# Nanobody design against a DUF4440 domain-containing protein

The target is a DUF4440 domain-containing protein from Candidatus Melainabacteria bacterium.

Target sequence: MDTTTVQYEIQVLEDKLVEAELRPDPNFFQTYLDDNAIMVNEGNAAMMKDKVVAAHQPGAGPKFTRVEMFDMQIIDHGTAAVVVCNGEYEMPGKTHKLKFTRTWVKKPEGWRIVSGTVA

Starting nanobody (numbered sequentially, like the target): QVQLVETGGGLVQAGGSLRLSCAASGRNSNRLPMAWFRQAPGTEREFVALIVLAGGPSYADSVKGRFVISRDNDKNMAYLQMNSLKSEDTAIYYCGARKRRTYIENLSSDEVDYWGQGTQVTVSS

All structures and outcomes here are a model's predictions, plausible but never checked by measurement.

## CDR3 between helix and strand

Trial 1. T102G, in the binder's CDR3, is predicted to improve binding. The threonine lies against target E68 and hydrogen-bonds to it, whereas glycine only grazes target V18 and V67. Binder R101 also loses its packing against target M69, and binder Y103 its packing against target E19. Lost contacts do not explain a gain, but glycine may let the loop settle more comfortably beside the target's strand. T102G enters the baseline, the best design so far.

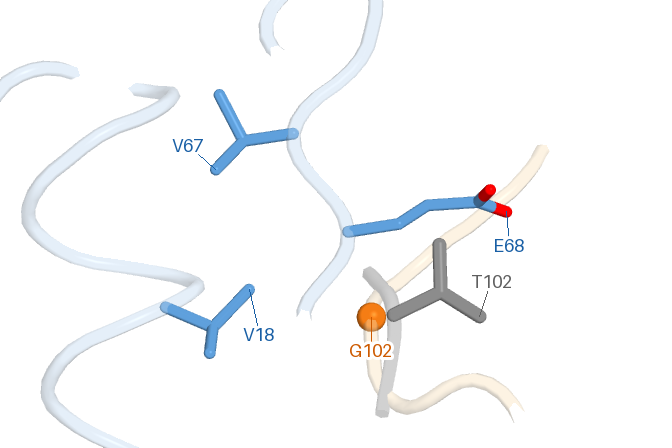
T102G near target V18, V67 and E68, with the old side chain in gray, the new residue in orange and target residues in blue. Throughout, dashed lines are the polar contacts of just the one model drawn; only those that persist from model to model count as bonds in the text.

Trial 2. R101G versus the baseline: much weaker predicted binding. This CDR3 arginine links two parts of the target, resting against Q11 and forming a salt bridge with D15 on the helix while its backbone hydrogen-bonds to that of strand residue M69. With glycine, the model cannot place the binder reliably, which suggests that the side chain is an anchor. R101 stays.

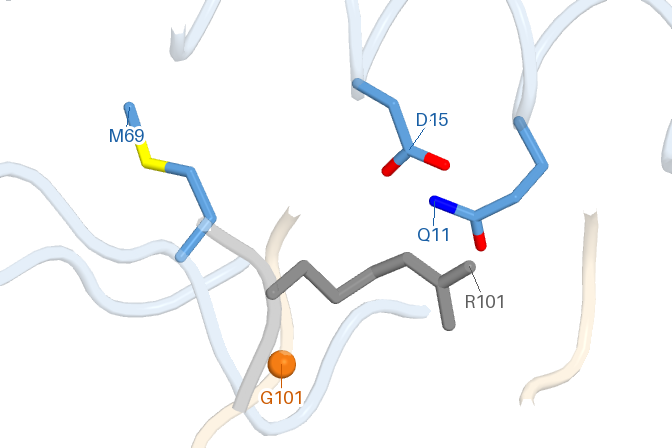
R101G with target Q11, D15 and M69.

## The helix face and the charged patches

Trial 3. Should the binder carry L53E in CDR2, its predicted affinity will hold roughly steady. Leucine sits against target Y8, Q11 and V12, while glutamate only skims the acidic D15 and E19, and the binder shifts. Binder A54 moves from target V12 and K16 to E19, and binder R31 gains a salt bridge with target D15. The new contacts may offset the lost ones. The baseline keeps L53.

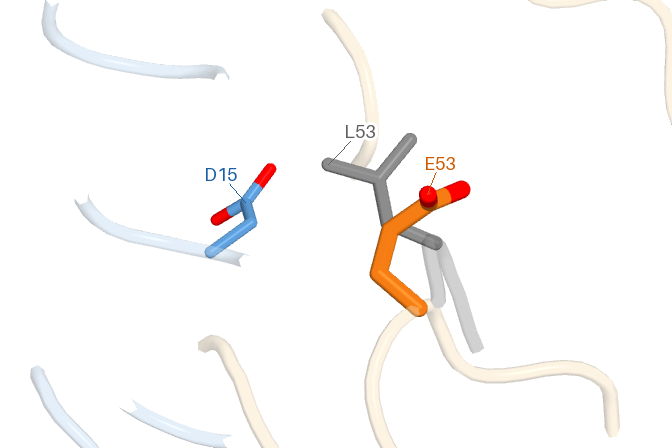
L53E near target D15, with the old binder superimposed on the new pose.

Trial 4. R101M is predicted to weaken binding severely, and again no dependable pose emerges. Methionine is long and flexible like arginine but has no charge to pair with target D15, so length alone appears insufficient. The edit is dropped.

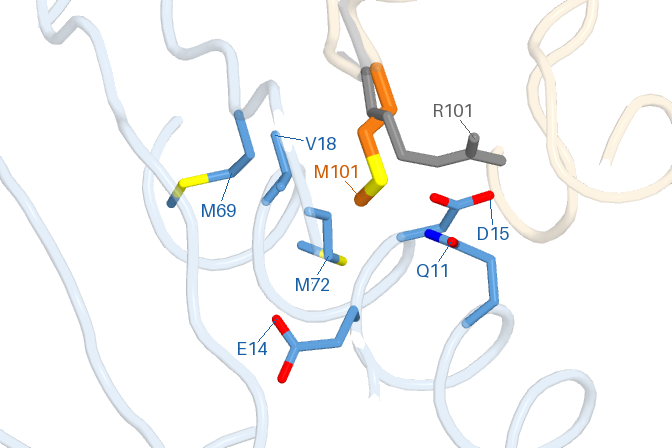
R101M with target Q11, E14, D15, V18, M69 and M72.

Trial 5. R31L versus the baseline: about equivalent in predicted binding. In CDR1, arginine touches target Y8, and leucine extends that contact to target T3 and Q11. The wider coverage brings no clear gain, and the positive charge seems dispensable. R31 stays for now.

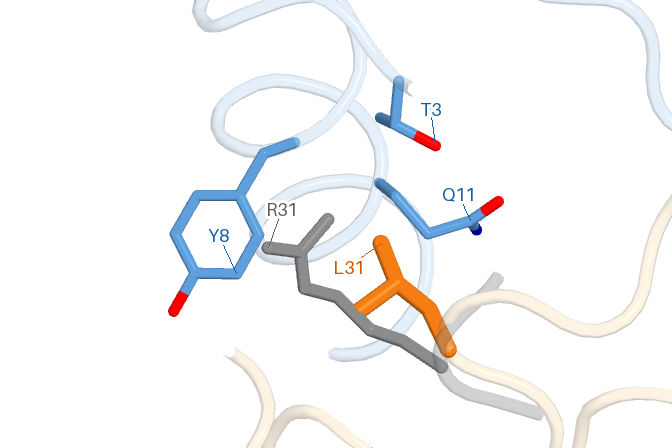
R31L with target T3, Y8 and Q11.

Trial 6. Should the binder carry R100Q, its predicted affinity will fall sharply. This CDR3 arginine lies across target E68 and F70 and forms salt bridges with E68 and E88. With the shorter, neutral glutamine, the binder's placement becomes uncertain. The acidic patch on the strands probably needs a positive partner with reach, and R100 is retained.

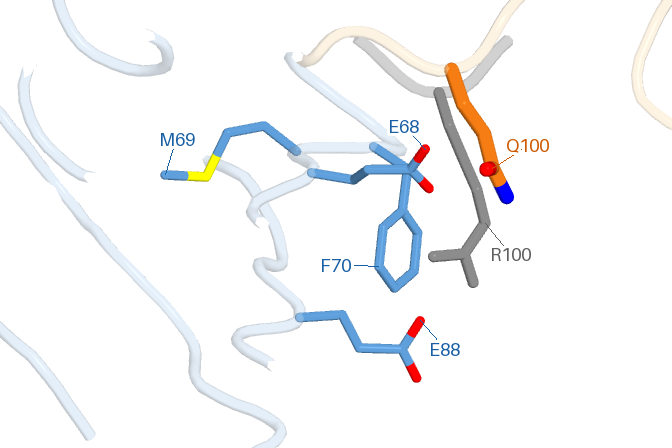
R100Q with target E68, M69, F70 and E88.

Trial 7. R101L is predicted to weaken binding, though less drastically than glycine or methionine. Leucine preserves the backbone hydrogen bond to target M69 and touches target M72, but gives up Q11 and D15. None of these replacements can form the D15 salt bridge, the likely common cause of their losses. The contacts leave unclear why leucine suffers least. R101 remains.

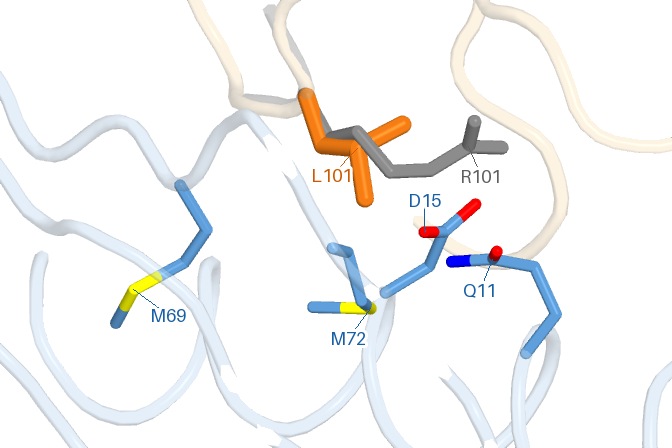
R101L with target Q11, D15, M69 and M72.

## CDR1 and CDR2 along the helix

Trial 8. R31Y versus the baseline: stronger predicted binding. Tyrosine keeps arginine's contact with target Y8 and adds T3, in the loop before the helix. An aromatic ring may suit the surface beside Y8, but leucine reaches these residues too without benefit, so the added contact alone does not account for the gain. R31Y is carried forward.

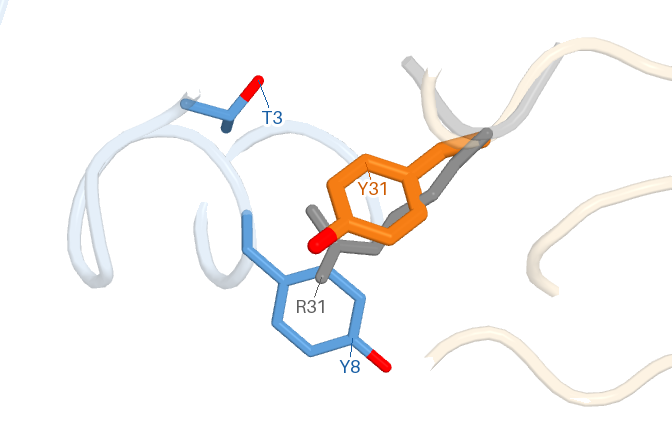
R31Y with target T3 and Y8.

Trial 9. Should the binder carry V52M in CDR2, its predicted affinity will rise. Valine makes no consistent contact with the target, while the longer methionine reaches D15. Its neighbors engage too: binder L53 gains contact with target Y8 and a backbone hydrogen bond to D15, and the backbone of binder G56 bonds to target E19. Binder R101 loses its packing against D15, though not the salt bridge. Methionine may help by seating the whole loop against the helix. V52M joins the baseline.

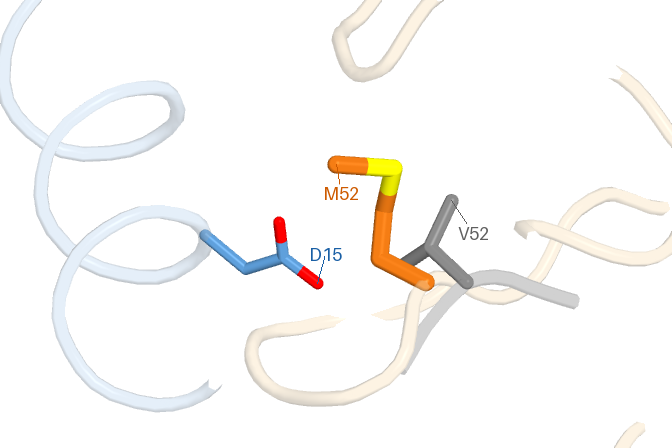
V52M with target D15.

Trial 10. L53I has essentially no predicted effect on binding. Isoleucine keeps the contacts with target Q11 and V12 and the backbone hydrogen bond to D15. It lets go of target Y8, which binder framework residue N73 now touches instead. Together with L53E, this suggests a tolerant position. The baseline keeps leucine.

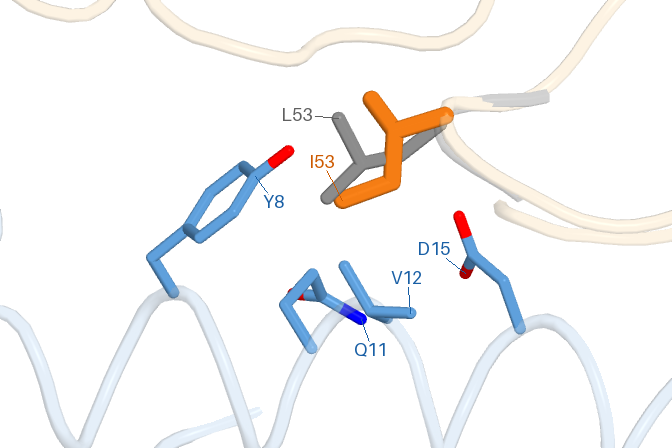
L53I with target Y8, Q11, V12 and D15.

## The strand edge and both ends of the helix patch

Trial 11. I104D versus the baseline: stronger predicted binding. In CDR3, isoleucine merely rests against target R66, whereas aspartate keeps that contact and adds a salt bridge. Binder E111 loses its own bridge to R66, and the new negative charge lies close to target E68. A charged partner directly beside R66 apparently outweighs both costs. I104D is adopted.

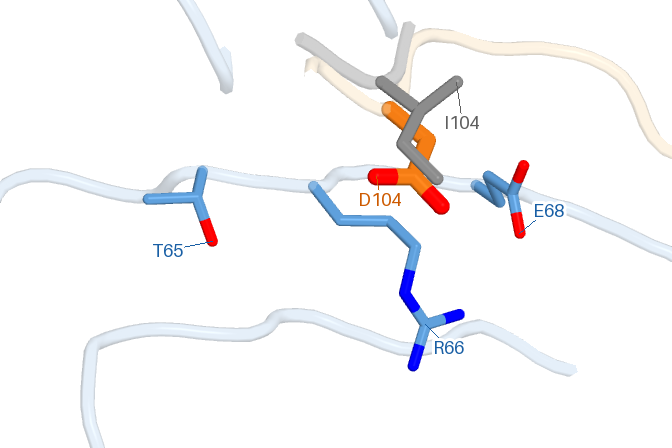
I104D with target T65, R66 and E68.

Trial 12. Should the binder carry G102I, its predicted affinity will drop steeply. Glycine barely brushes target V18, V67 and E68, while isoleucine presses against R66 and E68. Binder R101 regains packing with target M69, and binder E111 its bridge to R66. However, the backbone hydrogen bonds from binder Y103 to target V67 and from binder A54 to target D15 disappear. Isoleucine and the original threonine are both branched next to the backbone and both fare worse than glycine, suggesting that bulk here hinders the loop's fit. G102 stays.

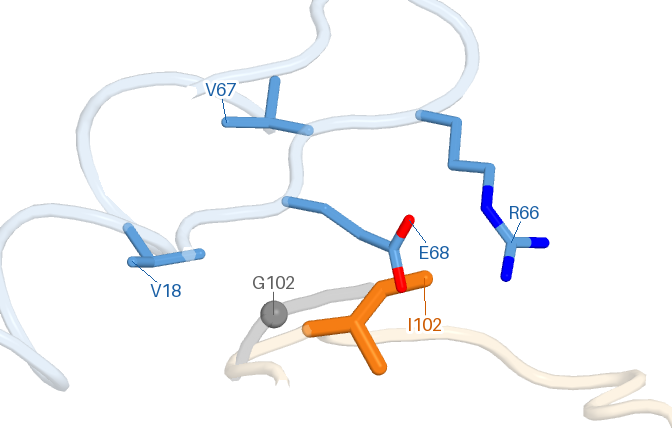
G102I with target V18, R66, V67 and E68.

Trial 13. Y31T leaves predicted binding about unchanged. Threonine holds on to target Y8 but no longer reaches T3. Neither the ring nor the T3 contact therefore seems essential in this baseline, and the contacts do not explain tyrosine's earlier advantage over arginine. Y31 is kept.

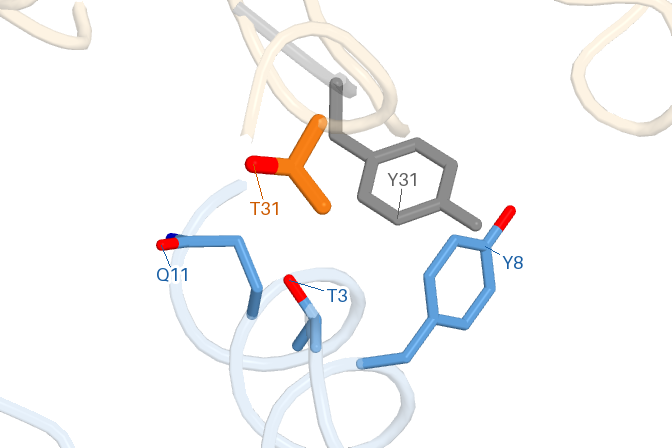
Y31T with target T3, Y8 and Q11.

Trial 14. Y103A versus the baseline: weaker predicted binding. This CDR3 tyrosine covers target V18, E19 and L22 on the helix, and its backbone hydrogen-bonds to that of target V67. Alanine has only glancing contact with L22, R23 and V67, and binder E105 also loses its backbone bond and packing with target T65. The large ring likely both buries a partly hydrophobic patch and steadies the loop along the strand. Y103 remains.

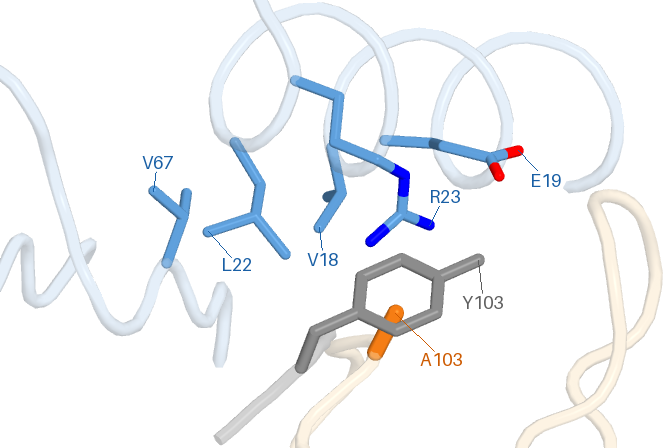
Y103A with target V18, E19, L22, R23 and V67.

Trial 15. Should the binder carry E105D in CDR3, its predicted affinity will stay about level. Both residues lie against target T65 and hydrogen-bond to it backbone to backbone. That bond does not depend directly on side-chain length, which may be why the shorter acid serves as well. The baseline keeps E105.

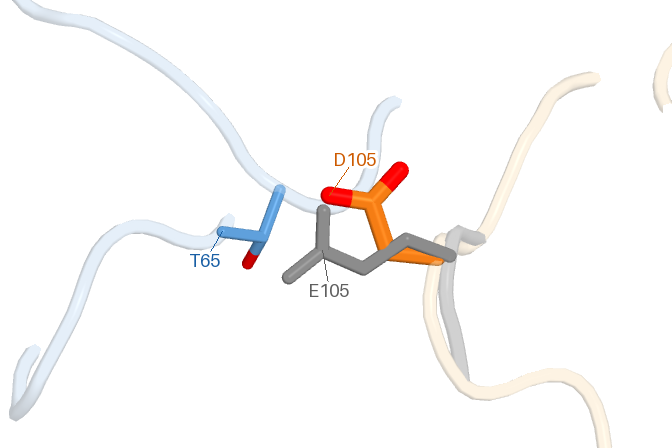
E105D with target T65.

## What this target wants from a binder

The best design carries R31Y/V52M/T102G/I104D. It is predicted to bind far better than the starting nanobody, and its interface is modelled with confidence.

Final sequence: QVQLVETGGGLVQAGGSLRLSCAASGRNSNYLPMAWFRQAPGTEREFVALIMLAGGPSYADSVKGRFVISRDNDKNMAYLQMNSLKSEDTAIYYCGARKRRGYDENLSSDEVDYWGQGTQVTVSS

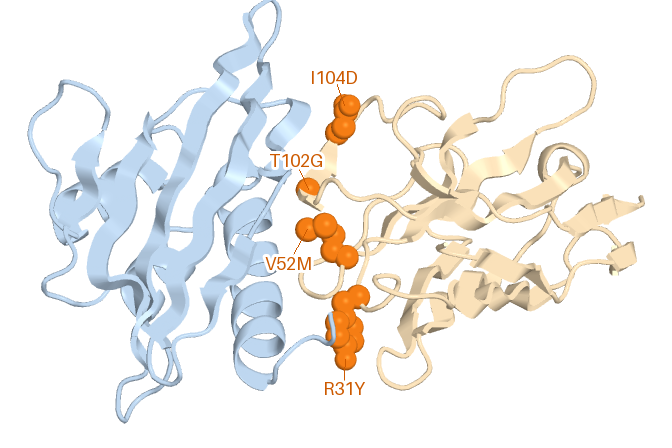
The whole final complex, with the target in pale blue, the binder in pale orange and the side chains that differ from the start as orange spheres.

The predictions favor a CDR3 that matches the target's charges locally: arginine at binder position 100 for target E68 and E88, arginine at 101 for target D15, and aspartate at 104 for target R66. They also favor a loop that runs close along the target's strand, with backbone hydrogen bonds from binder 101, 103 and 105 to target M69, V67 and T65. Glycine at 102 appears to make room for this, while the large tyrosine at 103 covers target V18, E19 and L22.

On the helix, the predictions favor methionine at binder position 52, reaching target D15, with the neighboring CDR2 backbone bonding to target D15 and E19. Binder positions 31 and 53, near target Y8, are more forgiving: tyrosine or threonine serves at 31, and leucine, isoleucine or even glutamate at 53, although glutamate shifts the pose. Either acid fits at 105.

The changes the predictions disfavor are neutral replacements for the binder's R100 or R101, a branched side chain at 102, and trimming the ring from Y103. Added contact is no guarantee of improvement, especially when backbone hydrogen bonds are lost in exchange.